# Designing a nanobody against a bifunctional adenosylcobalamin biosynthesis protein

The target is the bifunctional adenosylcobalamin biosynthesis protein of a Gammaproteobacteria bacterium.

Target sequence: MIELIVGGARSGKSRYAEECALKFNDYPLYIATAEAGDREMARRIDQHQRRRGEQWRLIEEPLYLSQVLVKLKNSESAVVDCLTLWLSNWLCREDRQGWVDERERFLAVLKHIQGSLWLVSNETGMGVIPAGSLAREFVDESGKLHQDIAQQADTVTQMLCGIPNRIKTRNAG

Starting nanobody, numbered sequentially along the chain: EVQLVESGGGLVQAGESLRLSCAASGSIDSNAVMGWYRQPPGKQREGVAAIFPQGRLHYAESVKGRFAISKANAKNTVYLQMNSLRPEDTAVYYCKVHDDEDAYWGQGTQVTVSS

Predicted structure:
Amino acid sequence: MIELIVGGARSGKSRYAEECALKFNDYPLYIATAEAGDREMARRIDQHQRRRGEQWRLIEEPLYLSQVLVKLKNSESAVVDCLTLWLSNWLCREDRQGWVDERERFLAVLKHIQGSLWLVSNETGMGVIPAGSLAREFVDESGKLHQDIAQQADTVTQMLCGIPNRIKTRNAG
Amino acid sequence: EVQLVESGGGLVQAGESLRLSCAASGSIDSNAVMGWYRQPPGKQREGVAAIFPQGRLHYAESVKGRFAISKANAKNTVYLQMNSLRPEDTAVYYCKVHDDEDAYWGQGTQVTVSS
Repeated sequence: MIELIVGGARSGKSRYAEECALKFNDYPLYIATAEAGDREMARRIDQHQRRRGEQWRLIEEPLYLSQVLVKLKNSESAVVDCLTLWLSNWLCREDRQGWVDERERFLAVLKHIQGSLWLVSNETGMGVIPAGSLAREFVDESGKLHQDIAQQADTVTQMLCGIPNRIKTRNAG
Repeated sequence: EVQLVESGGGLVQAGESLRLSCAASGSIDSNAVMGWYRQPPGKQREGVAAIFPQGRLHYAESVKGRFAISKANAKNTVYLQMNSLRPEDTAVYYCKVHDDEDAYWGQGTQVTVSS
């Protein structure tokens, strides 16, 4: 099952996703999209372990989320933190065909996702991004991506001031 | 402290249904996640279905569309309706309540599905 979690800076979206993943499965994957060296990766592992103990497995994947997620097993949970930085990583590479190809692979993997997945992303178009052609492209691509993911997700949750507001829920009827 | 008592397990044939019940005692936090876990023979325990705060339902992909989790708030009871059972659903099924501080487990109930 897939939950998309969107919110502004310091909205509690990452903590909410982490708590959900830990409450459903033991030893969830934390998939970081920030580019980091070995020291930064070690620092991220330490921060997660201090929050919830040694219950997390850290994966750094700044570009090819589809390749990581296709390997997610039915008994596993993962948090992707975050889609906004993932998109930024691609747009800064100046490889638009690579982004289009990866986005399509990612959306295809979501259709057949084996495990439980929490996707964290920033709300965009709230006026926090500077003007310019790249900034406008980022807002446009982020909006398209969120809509495509939300259509496949079982749940979409907006985080406001640390409070989850569900704007899409799928219940078995 | 929360105590959990499961019931409803047993031996059934493939394609049949079972309903598991979990009665919870004590005060359960409104932020608690209530759910079902299973441990297949020789495998690690895995999440099956959970009710998150505000009634959001989450299912493992292997049971989605076949299993339904629900709760009766007045009885502090969580149910798992298991339909179209398969031999691979054979496991000890555990009830779990997980709040922000602790996880509480039942003792488990055996479900065996014969071909």

Every structure and binding effect described here is a computational prediction, not a measurement.

## The binder loops facing target Cys20 and Lys23

Candidate 1 is F52Y/R56H/D102K. In the binder's CDR2 loop, Phe52 rests against target Cys20, while Arg56 forms a salt bridge with target Glu3 and touches target Thr155 and the like-charged Arg166. Binder Asp102 has no lasting contact. Does this version improve on the starting design?

Result: Yes, predicted binding improves, and this becomes the running best. Binder Tyr52 keeps its packing and adds a hydrogen bond to the target's Cys20 backbone. Binder His56 hydrogen-bonds to target Glu3 and Arg166, while binder Lys102 finds no regular partner. The added hydroxyl and relief of charge repulsion may both help, but their effects cannot be separated.

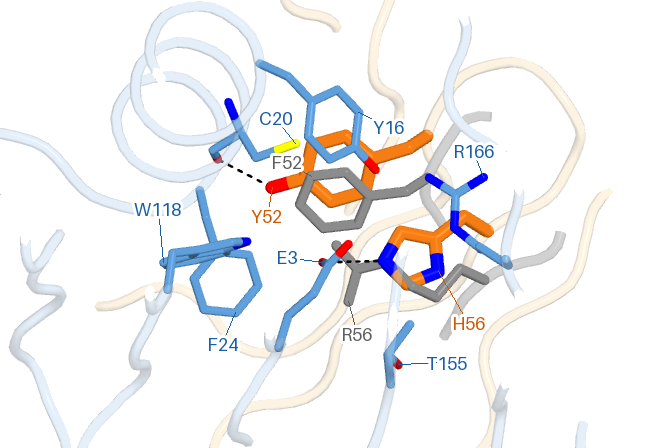
R56H and F52Y near target Glu3, Cys20, Thr155 and Arg166, with old side chains gray, new ones orange and target residues blue. In every panel, a dashed line is a polar contact in that particular model; the text follows the consensus of the predictions, so the two can differ.

Candidate 2 is H98Y, in CDR3, where binder His98 lies against target Lys23. Does it gain or lose affinity compared with the running best?

Result: It loses a great deal of predicted affinity, and His98 stays. No reliable bound arrangement emerges, so there are no new contacts to explain the loss on this background.

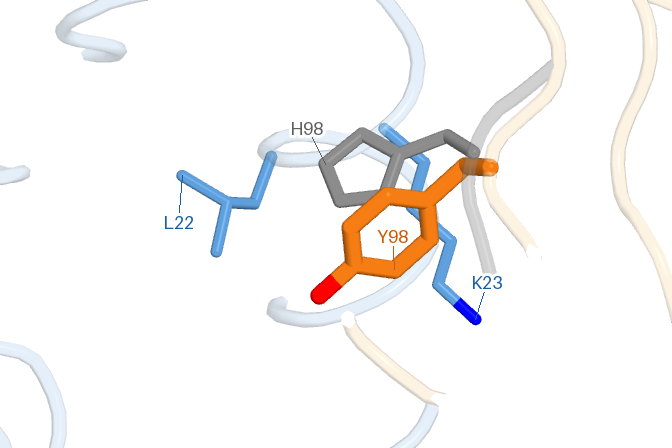
H98Y overlaid on the earlier design's pose, beside target Leu22 and Lys23.

Candidate 3, Y52D, replaces the binder tyrosine that touches target Cys20 and hydrogen-bonds to its backbone. Does this damage binding?

Result: It does; predicted binding suffers badly, and Tyr52 is kept. The nanobody cannot be placed with any certainty. Aspartate probably falls short of the target backbone and puts a charge where a ring used to pack.

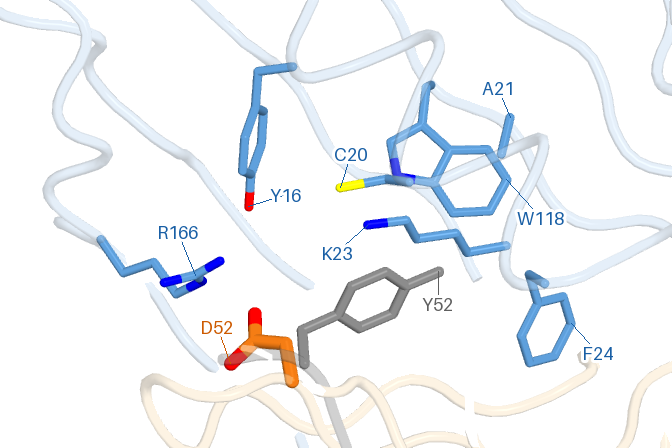
Y52D overlaid on the earlier pose, near target Tyr16, Cys20 and Phe24.

Candidate 4 is V33T/A50V. Binder Val33, in CDR1, leans on target Lys23, and binder Ala50 meets target Phe24. Is binding preserved, improved or reduced?

Result: Improved, in the prediction, and both substitutions join the running best. Binder Thr33 and Val50 keep the same partners. Valine may fill the space beside the target's aromatic ring better, while threonine offers a valine-like shape with more polarity near the lysine, though neither is tested alone. The gain comes even as binder Tyr37 loses its hydrogen bond to the target's Phe24 backbone and binder Asp100 loses its salt bridge with target Lys23.

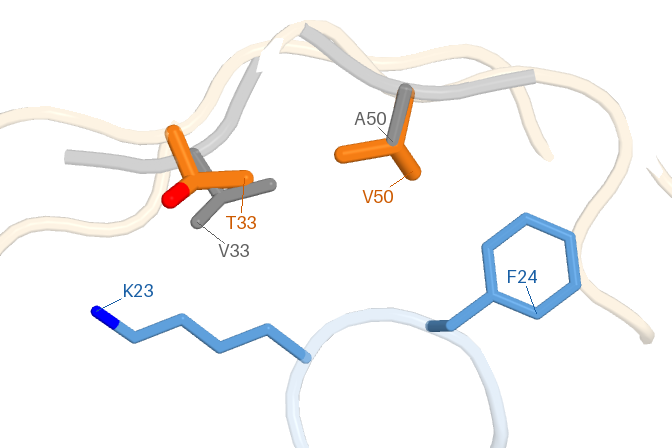
A50V and V33T beside target Lys23 and Phe24.

## CDR2 and the patch around target Met1, Phe24 and Trp118

Candidate 5 is Y52L/H58S. Binder Tyr52 engages target Cys20, and binder His58 nestles among target Met1, Phe24, Ser116 and Trp118, hydrogen-bonding to the serine. Does this version bind better than the running best?

Result: No, predicted binding declines steeply, and the pair is dropped. The complex has no dependable geometry. Both substitutions remove a ring, leucine cannot hydrogen-bond through its side chain, and serine probably leaves a gap, so either could be responsible.

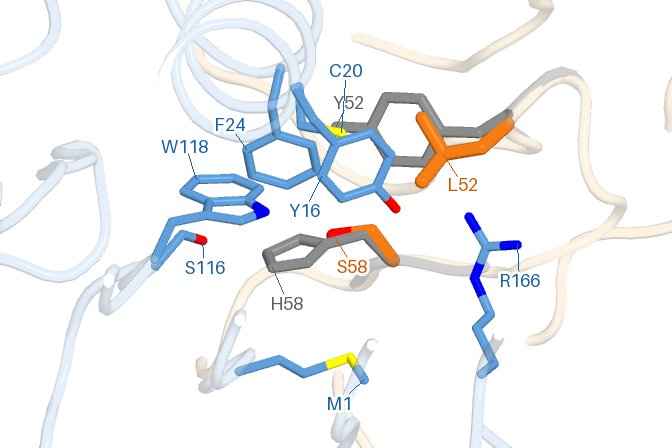
H58S and Y52L overlaid on the earlier pose, among target Met1, Cys20, Phe24, Ser116 and Trp118.

Candidate 6 is T33G/H58D/Y59D. Binder Thr33 touches target Lys23, binder His58 occupies the patch beside target Trp118, and binder Tyr59 covers target Met1. Is affinity gained or lost?

Result: Much of the computed affinity is lost, and the running best stands. The binding position is uncertain. Glycine removes packing surface, and neighboring aspartates are probably costly to strip of water against a largely nonpolar patch.

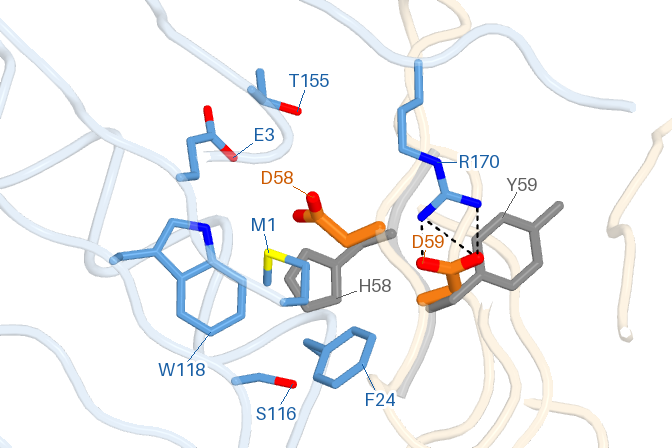
H58D and Y59D near target Met1, Phe24, Ser116 and Trp118.

Candidate 7 is Y59R/D99L. Binder Tyr59 rests on target Met1, whereas binder Asp99 has no persistent partner. Do these substitutions harm binding?

Result: They do; modelled binding suffers, and neither is kept. Binder Arg59 touches target Ala172 instead of Met1, and binder Lys64 also loses touch with that methionine. Binder Leu99 makes no lasting contact. Reduced coverage of target Met1 is a plausible cause, although an indirect effect of the leucine remains possible.

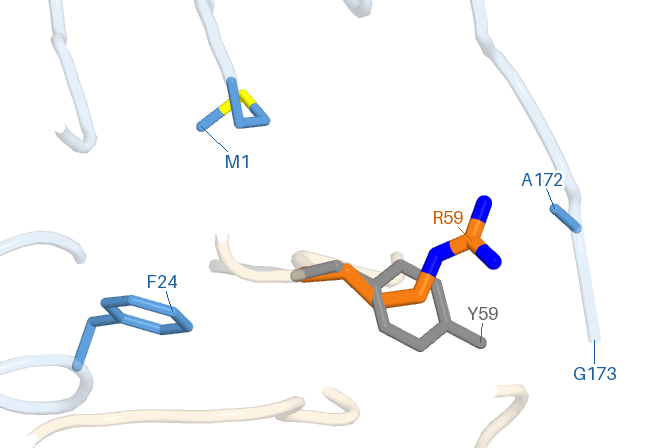
Y59R with target Met1, Phe24, Ala172 and Gly173.

Candidate 8, H58M, changes only the binder histidine that packs against target Met1, Phe24 and Trp118 and hydrogen-bonds to target Ser116. Is binding preserved, improved or reduced?

Result: Greatly reduced, by prediction, so His58 stays. Binder Met58 still touches the nonpolar residues but no longer engages target Ser116. Other contacts go too: binder His56 loses its hydrogen bond to target Glu3, and binder Tyr59 and Glu61 stop packing against target Met1 and Gln114, respectively. Hydrophobic contact alone seems insufficient here, and histidine's compact, polar ring may also help position its neighbors.

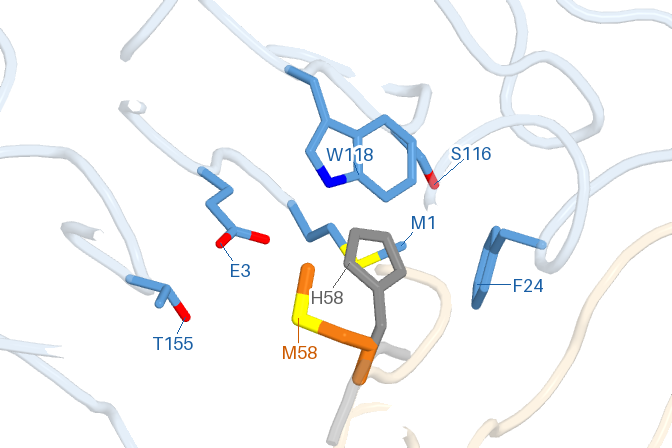
H58M among target Met1, Glu3, Phe24, Ser116 and Trp118.

Candidate 9, Y52I/H58Y, replaces the binder side chains that hydrogen-bond to the target's Cys20 backbone and to its Ser116. Does binding improve over the running best?

Result: No, predicted binding falls sharply, and both are discarded. No trustworthy placement is found. Isoleucine lacks tyrosine's reach and hydroxyl, while tyrosine may be too long for the space histidine occupies.

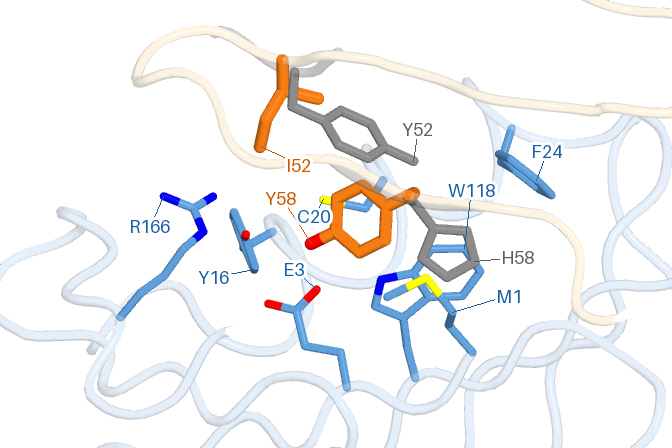
H58Y and Y52I overlaid on the earlier pose, near target Met1, Cys20, Phe24 and Trp118.

Candidate 10 is T33N/Y59V/D99E. Binder Thr33 and Tyr59 contact target Lys23 and Met1, respectively, and binder Asp99 has no regular contact. Does the variant gain or lose affinity?

Result: It is predicted to lose heavily and is set aside. Without a well-defined complex, the cause is unclear. Asparagine may pack less well than the beta-branched threonine, or valine may be too short to cover the methionine.

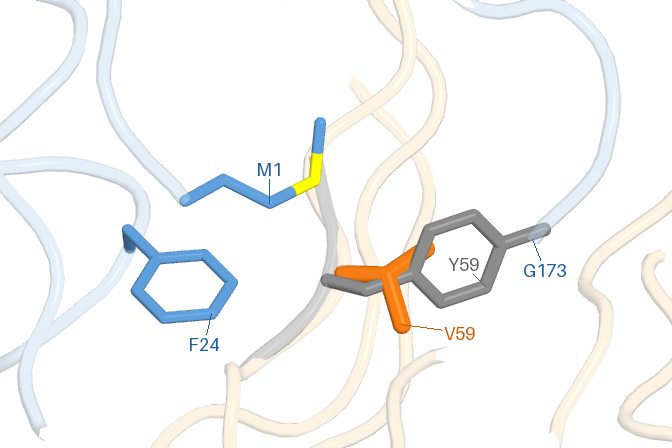
Y59V overlaid on the earlier pose, beside target Met1, Phe24 and Gly173.

Candidate 11 is Y52F/L57R/Y59W. Binder Tyr52 hydrogen-bonds to the target's Cys20 backbone, binder Leu57 only grazes target Met1 and Asn171, and binder Tyr59 lies on that same methionine. Does the combination damage binding?

Result: It does; computed binding weakens, and the running best is unchanged. Binder Phe52 and Trp59 keep their packing partners, and binder Arg57 just brushes target Met1, but the hydrogen bond to target Cys20 disappears. Binder His56 trades its hydrogen bond with target Glu3 for one with target Tyr16 and leaves target Thr155. This fits a useful role for the hydroxyl of binder Tyr52 without isolating it.

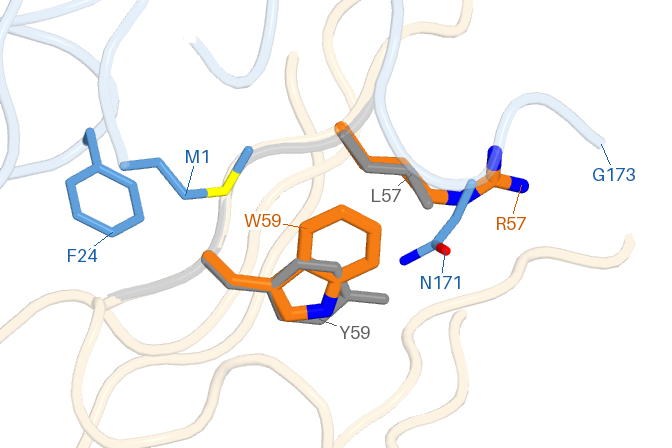
Y59W and L57R near target Met1, Phe24 and Asn171.

Candidate 12 is V50A/H58M. Binder Val50 and His58 both touch target Phe24, and the histidine also reaches target Met1, Ser116 and Trp118. Is binding preserved, improved or reduced?

Result: Predicted binding is much reduced, and neither substitution is retained. The nanobody has no convincing position on the target. H58M is already costly alone, and trimming valine to alanine offers no rescue.

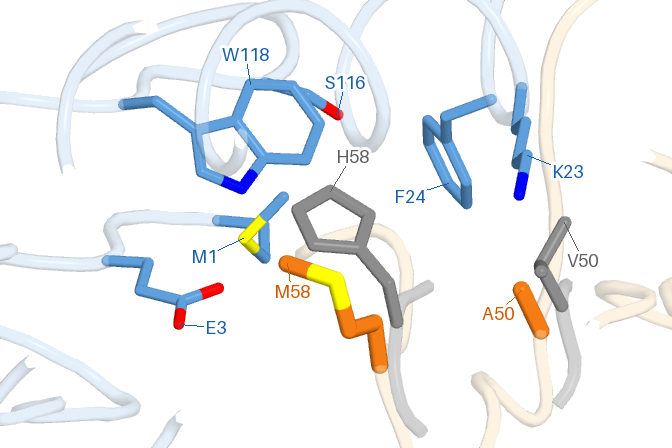
H58M and V50A among target Met1, Phe24, Ser116 and Trp118.

Candidate 13 is Y52N/H56Q. Binder Tyr52 sits against target Cys20, and binder His56 hydrogen-bonds to target Glu3 and Arg166 while touching target Thr155. Does this version bind better than the running best?

Result: No, modelled binding declines severely, so both rings stay. The bound orientation is unresolved. Amides can form hydrogen bonds, which suggests that reach and ring shape also matter at one or both positions.

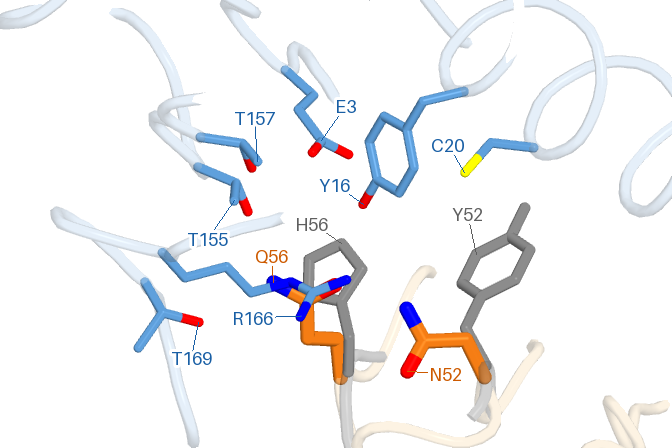
H56Q and Y52N overlaid on the earlier pose, near target Glu3, Cys20, Thr155 and Arg166.

## Around target Lys23 and Phe24

Candidate 14 is H98Y again, now on a running best that carries V33T/A50V. Binder His98 still leans on target Lys23. Does the variant gain or lose affinity?

Result: It gains predicted affinity and becomes the running best. Binder Tyr98 packs against target Lys23, and binder Glu101 gains a salt bridge with that lysine. An aromatic ring along the lysine's hydrocarbon stem and a carboxylate at its tip plausibly suit both parts of the side chain. Only V33T/A50V separates this from candidate 2, so the benefit appears to depend on that background, though the contacts do not show why.

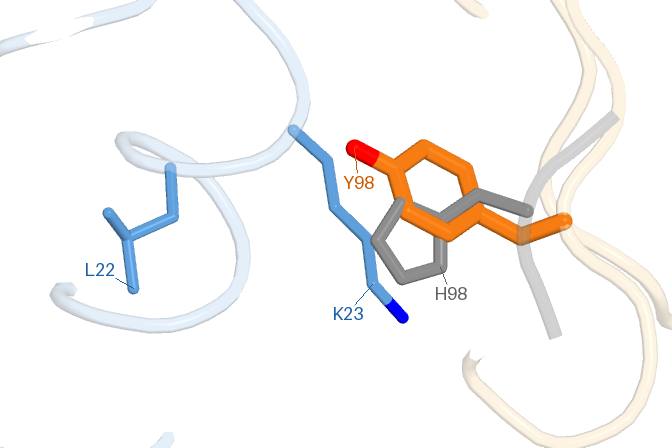
H98Y beside target Leu22 and Lys23.

Candidate 15, V50K, replaces the binder valine that sits against target Phe24. Does it damage binding?

Result: It does; predicted binding suffers greatly, and Val50 stays. No clear binding mode emerges. A long, charged side chain probably fits poorly in a nonpolar space that accepts alanine or valine.

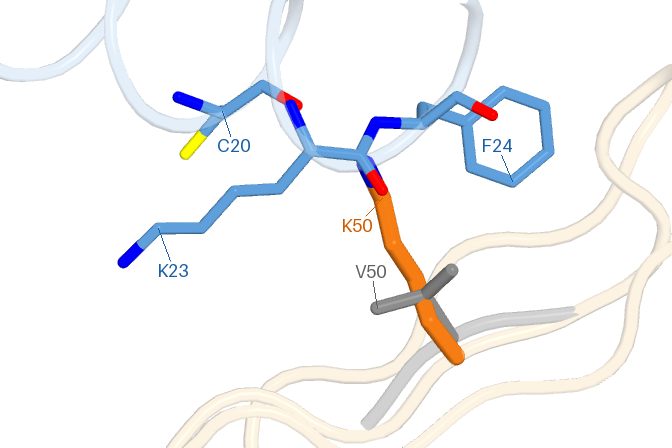
V50K overlaid on the earlier pose, near target Cys20, Lys23 and Phe24.

Candidate 16 is T33D, where binder Thr33 rests against target Lys23. Is binding preserved, improved or reduced?

Result: Strongly reduced in the prediction, with no reliable placement, so Thr33 stays. A nearby opposite charge does not guarantee a salt bridge. Valine and threonine both pack here, suggesting that a compact, neutral, branched shape matters more than charge pairing.

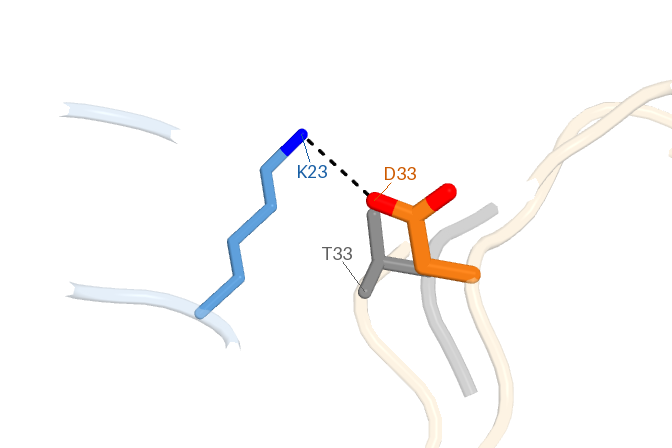
T33D beside target Lys23.

## What this target wants from a binder

The overall best is candidate 14, carrying V33T/A50V/F52Y/R56H/H98Y/D102K. It is predicted to bind far better than the starting design, and its interface is modelled with confidence.

Final sequence: EVQLVESGGGLVQAGESLRLSCAASGSIDSNATMGWYRQPPGKQREGVAVIYPQGHLHYAESVKGRFAISKANAKNTVYLQMNSLRPEDTAVYYCKVYDDEKAYWGQGTQVTVSS

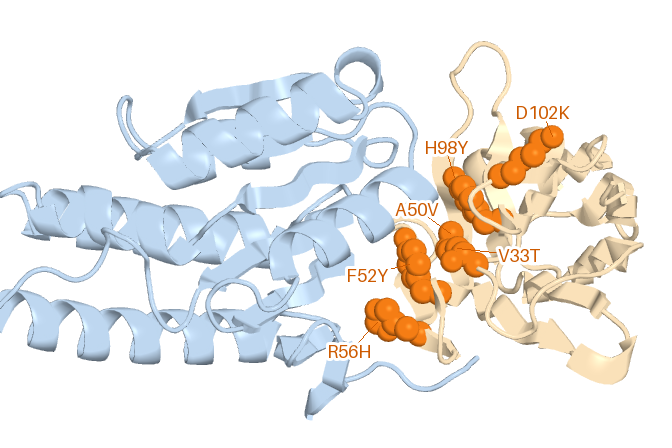
The whole final complex, with the target pale blue, the binder pale orange and side chains that differ from the start as orange spheres.

The predictions favor an interface built around the binder's CDR2. Binder His58 combines packing against target Met1, Phe24 and Trp118 with a hydrogen bond to target Ser116, and binder Tyr52 offers both a ring and a hydroxyl to target Cys20. They also favor a small hydrophobic residue at binder position 50, facing target Phe24. Histidine at binder position 56, by target Glu3 and Arg166, and tyrosine at 59, over target Met1, appear suitable, though both positions are only changed alongside others.

Around target Lys23, the predictions favor binder Tyr98 in the company of Thr33 and Val50, with binder Glu101 supplying the negative charge. Binder framework residues, including Tyr37, Glu61 and Lys64, add contacts whose importance is untested.

The predictions argue against aspartate at binder positions 33 and 52, lysine at 50, replacing the histidine at 58, and uncovering target Met1. They favor close-fitting side chains that pair packing with well-placed hydrogen bonds, each judged alongside its current neighbors.